# Tuning a helical minibinder against RsfS

The starting design is an 81-residue, three-helix minibinder that lays its third helix across the ribosomal silencing factor RsfS from Bacillota.

Target sequence: MTPKEIALTAAAALDSKKGGDIKVLEITDLTTLVDYFVIATGTSNTQISALCGAVEEKLTAQGEEPLHREGYRDGTWVLLDYGSVAIHVFSEEAREFYSLERLWSDGKEVDLTGVLTKE

Starting binder: SIIDKQKEQARPLFDMVARIFKRKVSKIASKKKILRKLRKALNKLKKILEKAESGPATQKALKNLKQSLVLLRIAIGRAAQ

A model of the two together, with the target as the first chain:
Amino acid sequence: MTPKEIALTAAAALDSKKGGDIKVLEITDLTTLVDYFVIATGTSNTQISALCGAVEEKLTAQGEEPLHREGYRDGTWVLLDYGSVAIHVFSEEAREFYSLERLWSDGKEVDLTGVLTKE
Amino acid sequence: SIIDKQKEQARPLFDMVARIFKRKVSKIASKKKILRKLRKALNKLKKILEKAESGPATQKALKNLKQSLVLLRIAIGRAAQ
């Protein structure tokens, strides 16, 4: 899969479990570590686990496995690292504190029209 | 001032992050230990800033630390595999 395909697949998976405020940032020009951030909010530890599980399940079905993952035990900021794409699932408080879209405001926000559903 | 106190509390974390980026650290155990300390330090700083009003200079330093922590979490996590 291309980096963008991984990012959009992850966004759709997050949406399937009602992930809040889903954003995809293209940061290829800002760092050499990744091409995309995918960011979502979960309202409970249970939903954060479900969001991350949906991403892993969907990407595994497409033949993609993470390089590493962190944060499951704490449940306030889960990182799923797919190499070219890093997926961040935050609690509401952690989402507001880190505000990755503000930290990387010089990046390009990817249009998710047709990727996310209403509900 | 509040700004001076916040800068002093954040300085050890910023220095640690800069040291990690500056050095090519080959030992995985050292990288994991540094990451754990950075996570603890950032969580402590988060709590301090939630309780206090922050000035512009402190907010810029916090932005830089947050960006650095995000990127280091990825880089060190990969190196630890």
């Amino acid at each position: 899969m291309t980096p963008k395909e991984i990012a959009l697949t992850a966004a759709a998976a997050l949406d399937s479990k009602k992930g809040g405020d889903i954003k995809v940032l293209e940061i290829t020009d800002l760092t050499t570590l990744v091409d995309y951030f995918v960011i979502a909010t979960g309202t409970s530890n249970t939903q954060i686990s479900a969001l991350c599980g949906a991403v892993e399940e969907k990407l595994t079905a497409q033949g993609e496995e993470p390089l590493h993952r962190e944060g499951y035990r704490d449940g306030t900021w889960v990182l799923l690292d797919y190499g070219s794409v890093a997926i961040h699932v935050f609690s509401e408080e952690a989402r507001e504190f880190y505000s990755l879209e503000r930290l990387w405001s010089d990046g390009k926000e990817v249009d998710l029209t047709g990727v996310l559903t209403k509900e | 001032s509040i700004i001076d106190k916040q800068k002093e509390q954040a300085r050890p974390l910023f220095d640690m992050v800069a040291r990690i980026f500056k050095r090519k650290v080959s030992k995985i155990a050292s990288k994991k230990k540094i990451l754990r300390k950075l996570r603890k330090a950032l969580n402590k700083l988060k709590k301090i800033l939630e309780k206090a009003e922050s000035g512009p200079a402190t907010q810029k330093a916090l932005k830089n630390l947050k960006q650095s922590l995000v990127l280091l979490r990825i880089a060190i996590g990969r190196a630890a595999q």

The binder's Val70, Leu71 and Ile74 cover a hydrophobic patch formed by target Leu33, Phe37, Trp77, Leu79 and Trp104. Alongside, binder Arg73 and Arg78 pair with target Glu70 and Asp81, respectively.

All structures and outcomes here are predictions, with no affinity measurements behind them. Each trial modifies the baseline, the best design so far, and only improvements are carried forward.

## Trial 1: K40R

Problem: What happens when arginine replaces Lys40 in binder helix 2?

Solution: Predicted binding is unchanged. The charge stays positive, and neither side chain holds a contact with the target.

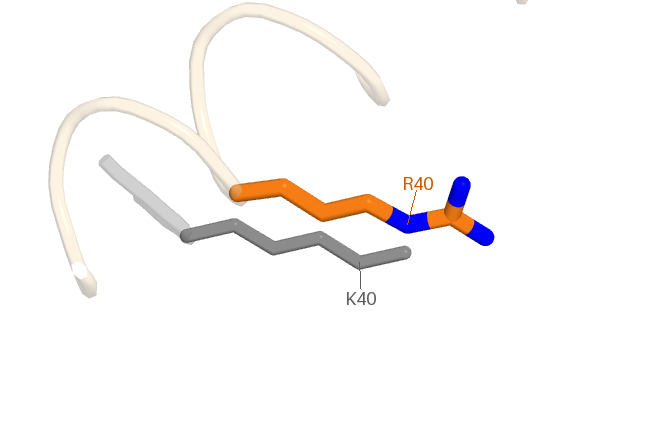
K40R, with the old side chain gray and the new one orange; target residues, blue in other close-ups, are too distant to appear. Each close-up shows one of several predicted models, with close polar atoms joined by dashes; the text follows the consensus of the predictions, so the two can differ.

## Trial 2: D4E

Problem: Does lengthening Asp4 to glutamate in binder helix 1 matter?

Solution: The modelled interface holds level. Neither acid engages RsfS steadily.

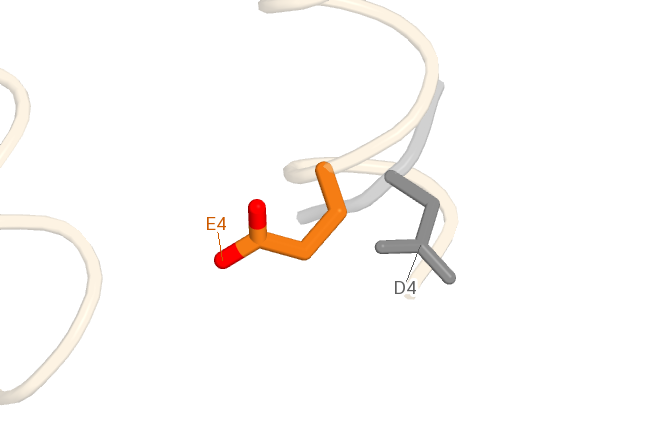
D4E, with no target residue near enough to draw.

## Trial 3: P12H

Problem: How does histidine fare in place of Pro12 in binder helix 1?

Solution: Predicted binding is improved, and P12H joins the baseline. Contacts do not explain this, since neither residue touches the target consistently. Proline lacks the backbone NH used in helical hydrogen bonds, so replacing it may steady the helix.

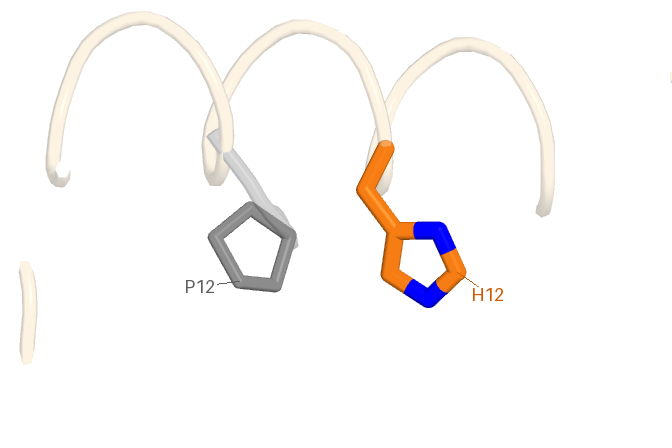
P12H, with no target residue in drawing range.

## Trial 4: R78E

Problem: What follows when Arg78 in binder helix 3 becomes glutamate?

Solution: The modelled interface deteriorates sharply, leaving no reliable binding pose. Arginine forms a salt bridge with target Asp81 and hydrogen bonds to the backbone of target Leu33 and Gly83. Glutamate cannot donate those bonds and probably repels Asp81.

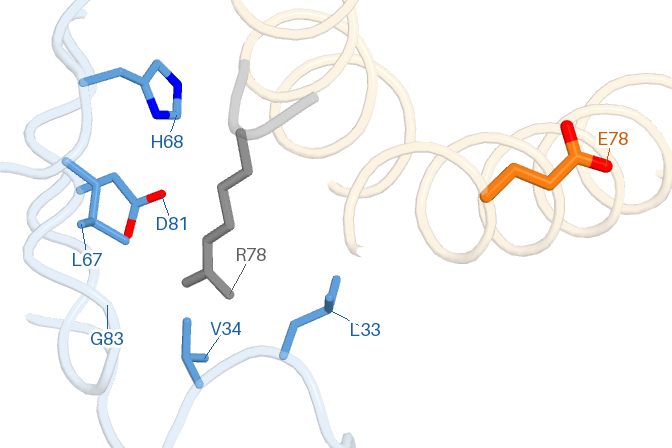
R78E overlaid on the baseline pose, with target Leu33, Asp81 and Gly83.

## Trial 5: I74Q

Problem: What does glutamine do in place of Ile74 in binder helix 3?

Solution: Predicted binding is greatly reduced, and the binder's placement becomes uncertain. Isoleucine rests against target Phe37 and Leu79, a greasy surface where burying a polar amide is likely to be costly.

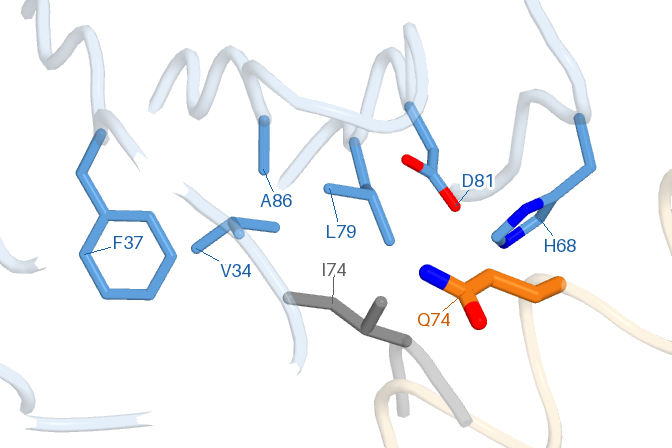
I74Q overlaid on the baseline pose, with target Phe37 and Leu79.

## Trial 6: L49F+R73E

Problem: What if binder Leu49 in helix 2 becomes phenylalanine and Arg73 in helix 3 becomes glutamate?

Solution: The pair is computed to be highly unfavorable, with no dependable pose. Leu49 only grazes target Phe97, whereas Arg73 pairs with target Glu70, lies against Trp77 and Leu79, and hydrogen-bonds to the Trp77 backbone. Charge reversal is a plausible cause, but the substitutions are not tested separately.

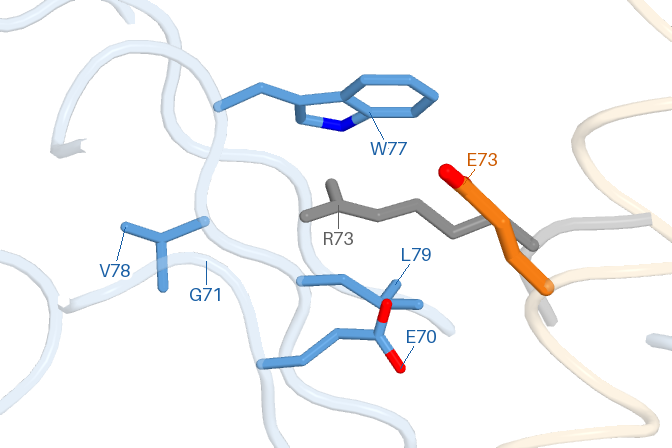
R73E overlaid on the baseline pose, with target Glu70, Trp77 and Leu79.

## Trial 7: K66Q

Problem: How does glutamine compare with Lys66 in binder helix 3?

Solution: Predicted binding is reduced. Both residues touch target Phe97 and Leu103 and hydrogen-bond to the Phe97 backbone, so the contacts leave the decline unexplained.

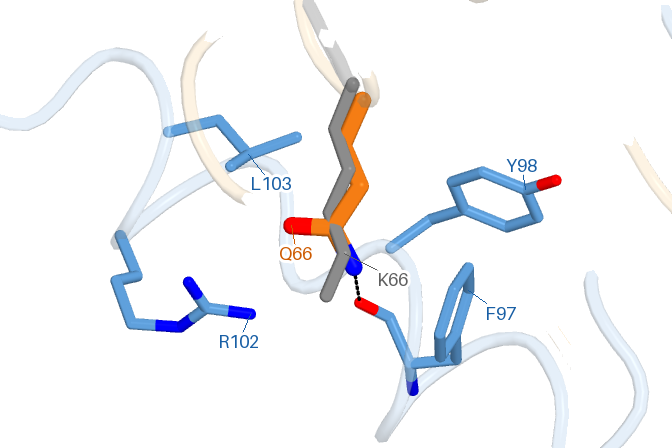
K66Q beside target Phe97 and Leu103.

## Trial 8: I74T

Problem: What happens with threonine at binder Ile74?

Solution: The modelled interface deteriorates severely, and no clear pose emerges. Threonine is branched like isoleucine but shorter and polar, so it probably covers target Phe37 and Leu79 poorly.

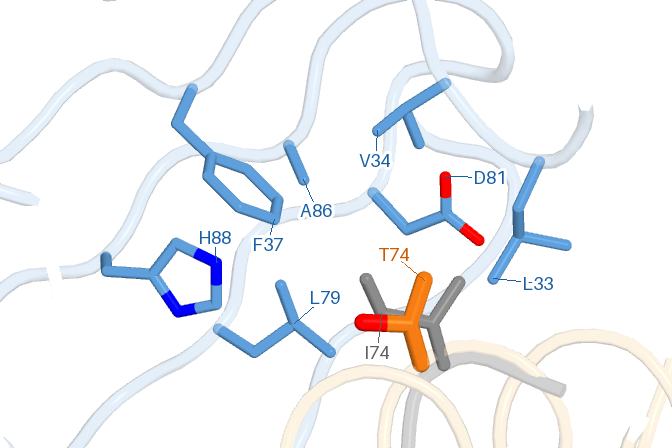
I74T with target Leu33, Phe37 and Leu79.

## Trial 9: E8A+K66L

Problem: What comes of alanine at binder Glu8 in helix 1, together with leucine at Lys66?

Solution: Predicted binding is greatly improved, and both substitutions enter the baseline. Leu66 keeps the contact with target Leu103 but gives up lysine's packing and hydrogen bond at target Phe97. Ala8 brushes Phe97, where Glu8 had no lasting contact.

Helix 1 also gains contacts: binder Gln9 takes over the packing and backbone bond at Phe97, and binder Leu13 meets target Trp77. Some helix 3 contacts lapse, including binder Val70 against target Phe37. The pair may let helix 1 settle closer, though neither substitution can be credited alone.

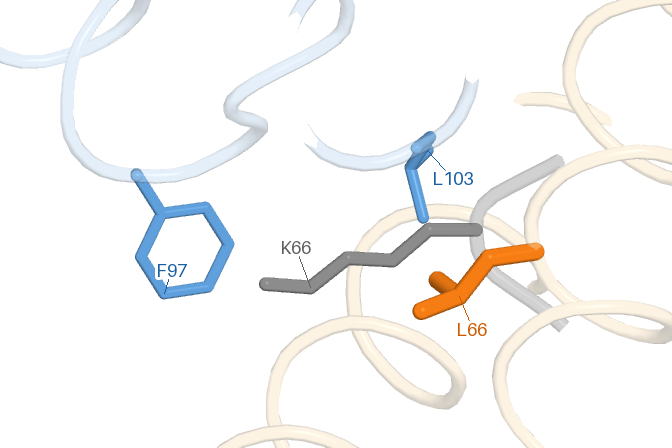
K66L beside target Phe97 and Leu103.

## Trial 10: E50K+L66M

Problem: What if binder Glu50 in helix 2 becomes lysine and Leu66 becomes methionine?

Solution: The combination is computed to be about neutral. Position 50 stays off the interface, and methionine, also nonpolar, meets target Leu103 as leucine does.

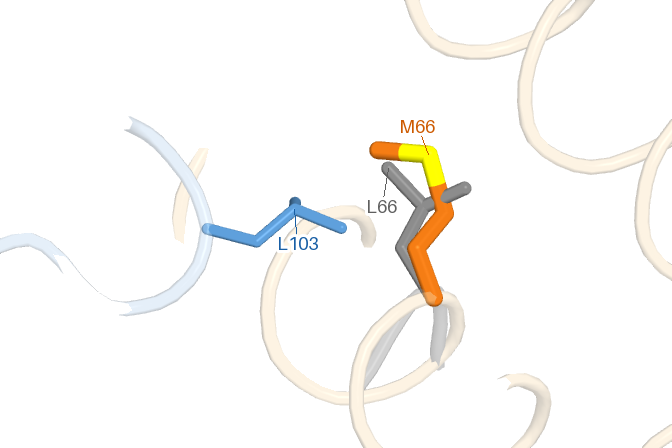
L66M beside target Leu103.

## Trial 11: R73E+I74V

Problem: How does the binder respond to glutamate at Arg73 plus valine at Ile74?

Solution: Predicted binding is much reduced, with no trustworthy pose. Arg73 had engaged target Glu70 and Trp77, while Ile74 had covered target Leu33, Phe37 and Leu79. Repulsion from Glu70 and valine's smaller size could both contribute.

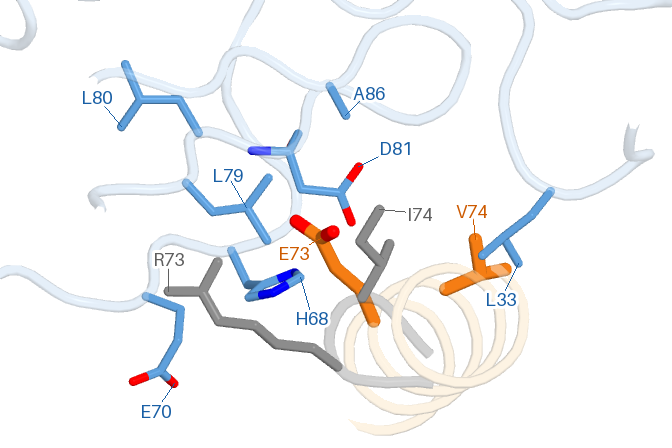
R73E+I74V overlaid on the baseline pose, with target Leu33, Glu70 and Leu79.

## Trial 12: L13Y

Problem: What does tyrosine do in place of Leu13 in binder helix 1?

Solution: It is computed to be strongly unfavorable. Tyrosine keeps leucine's contacts with target Trp77 and Tyr98 and adds a hydrogen bond to the Tyr98 backbone. However, binder Val70 trades target Leu100 and Trp104 for Phe37, suggesting that the bulky ring shifts how helix 3 sits.

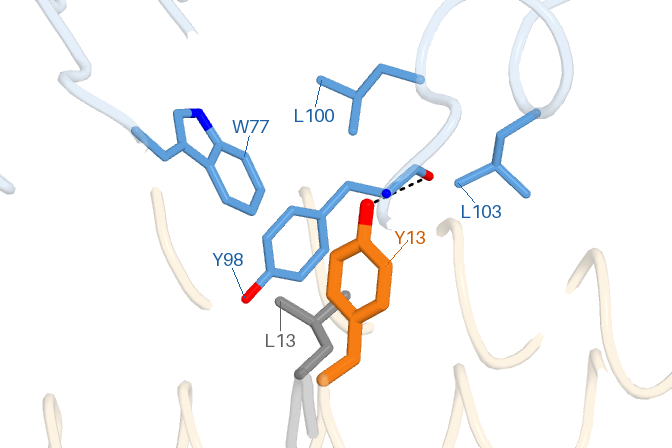
L13Y with target Trp77, Tyr98 and Leu100.

## Trial 13: Q81R

Problem: What changes when the binder's terminal Gln81 becomes arginine?

Solution: Predicted binding is essentially unchanged. Either residue leans on target Leu67. The backbone of binder Arg78 gains a hydrogen bond to target His68, while binder Lys24 loses its salt bridge to target Glu70.

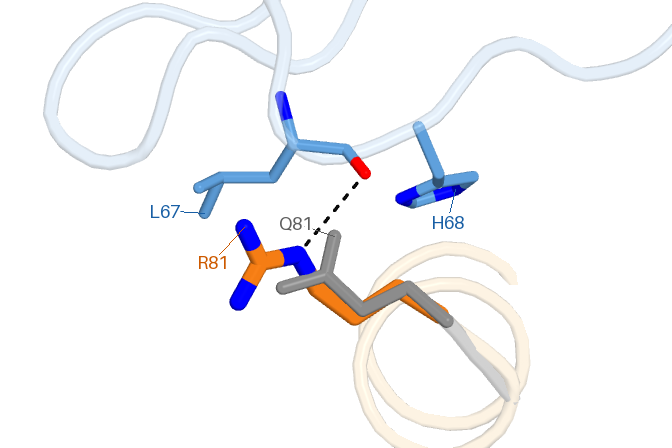
Q81R beside target Leu67 and His68.

## Trial 14: L66M+R78Y

Problem: How do methionine at binder Leu66 and tyrosine at Arg78 fare together?

Solution: The modelled interface deteriorates markedly. Met66 still meets target Leu103. Tyr78 touches target Leu67 and bonds to His68 through its own backbone, but loses arginine's links to target Asp81, Leu33 and Gly83. Since L66M is tolerated alongside E50K, R78Y is the likelier cause.

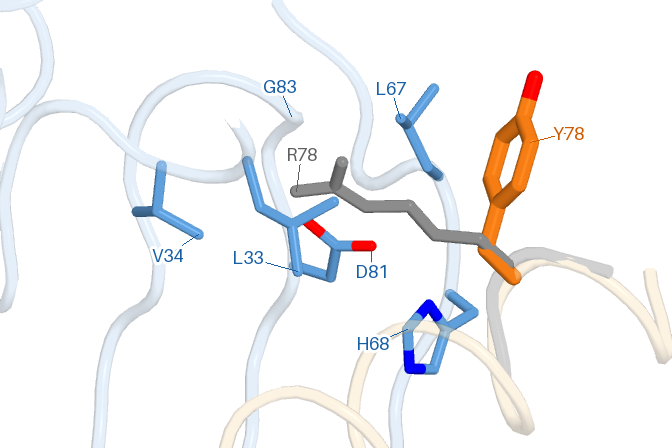
R78Y with target Leu67, His68 and Asp81.

## Trial 15: I20F+R78H

Problem: What about phenylalanine at binder Ile20 in helix 1, with histidine at Arg78?

Solution: Predicted binding is sharply reduced. Phe20 keeps the contact with target Glu70 and adds His68. His78 hydrogen-bonds to target Asp81, but the salt bridge and the backbone bonds to target Leu33 and Gly83 disappear. Shorter, mostly neutral histidine may be a poor stand-in for arginine, although Phe20 could share the blame.

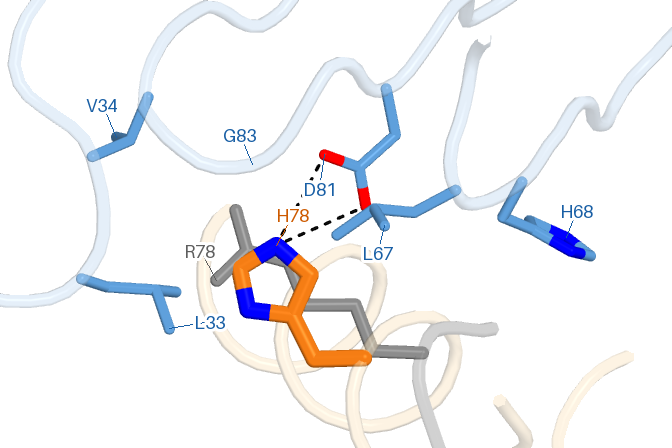
R78H with target Leu33, Asp81 and Gly83.

## Trial 16: M16V+K24N

Problem: What if Met16 becomes valine and Lys24 becomes asparagine in binder helix 1?

Solution: Together they are computed to be very unfavorable. Methionine lies against target Trp77 and Tyr98, whereas valine hardly reaches Tyr98. Asparagine reduces lysine's salt bridge with target Glu70 to a glancing touch. Both replacements may be too short, and the lost charge could also matter.

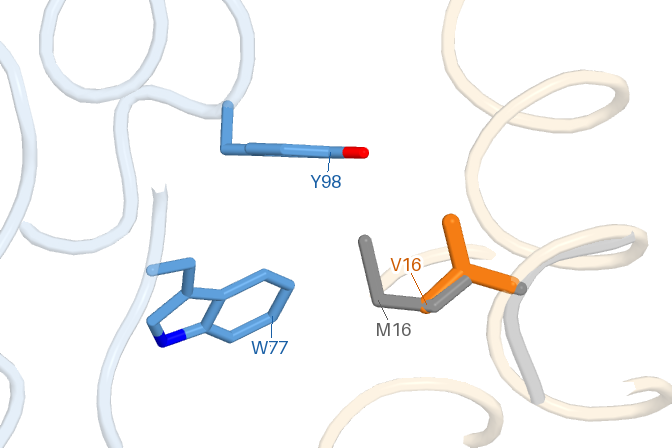
M16V with target Trp77 and Tyr98.

## Trial 17: Q67K

Problem: How does lysine compare with Gln67 in binder helix 3?

Solution: The modelled interface fares about the same. Lysine stays against target Trp104 and exchanges a hydrogen bond to the target Leu103 backbone for packing against that residue.

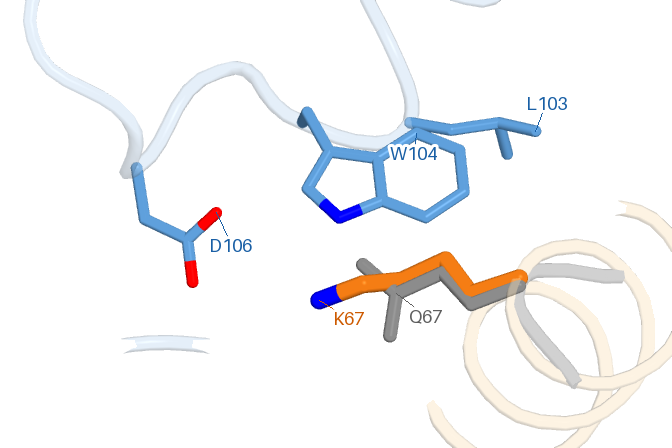
Q67K with target Leu103, Trp104 and Asp106.

## The resulting design

The best design is P12H+E8A+K66L, from trial 9. Its predicted binding is greatly improved over the start, and its interface is modelled with confidence.

Final binder: SIIDKQKAQARHLFDMVARIFKRKVSKIASKKKILRKLRKALNKLKKILEKAESGPATQKALKNLLQSLVLLRIAIGRAAQ

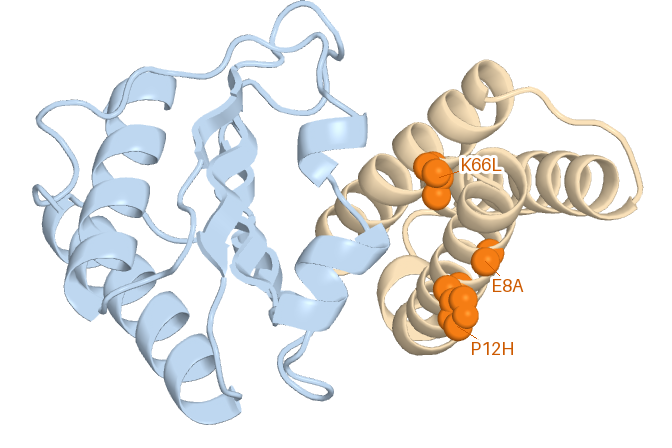
The whole final complex, with the target pale blue, the binder pale orange and the side chains changed by P12H+E8A+K66L as orange spheres.

## What RsfS wants from a binder

On binder helix 3, the predictions favor a hydrophobic center flanked by arginines. Ile74 covers target Leu33, Phe37 and Leu79, with binder Val70 and Leu71 against target Trp104. Arg78 reaches target Asp81 and nearby backbone. Arg73 lies along target Glu70 and Trp77, although its evidence comes only from paired substitutions.

On binder helix 1, they favor Leu13 and Met16 against target Trp77 and Tyr98, positive charge near target Glu70, and histidine over proline at position 12. Ala8 is favored together with Leu66 on helix 3, where methionine also appears acceptable.

The models argue against polar residues at binder position 74, an acid at 73, any tested replacement of Arg78, tyrosine at 13, and shortening positions 16 and 24 together.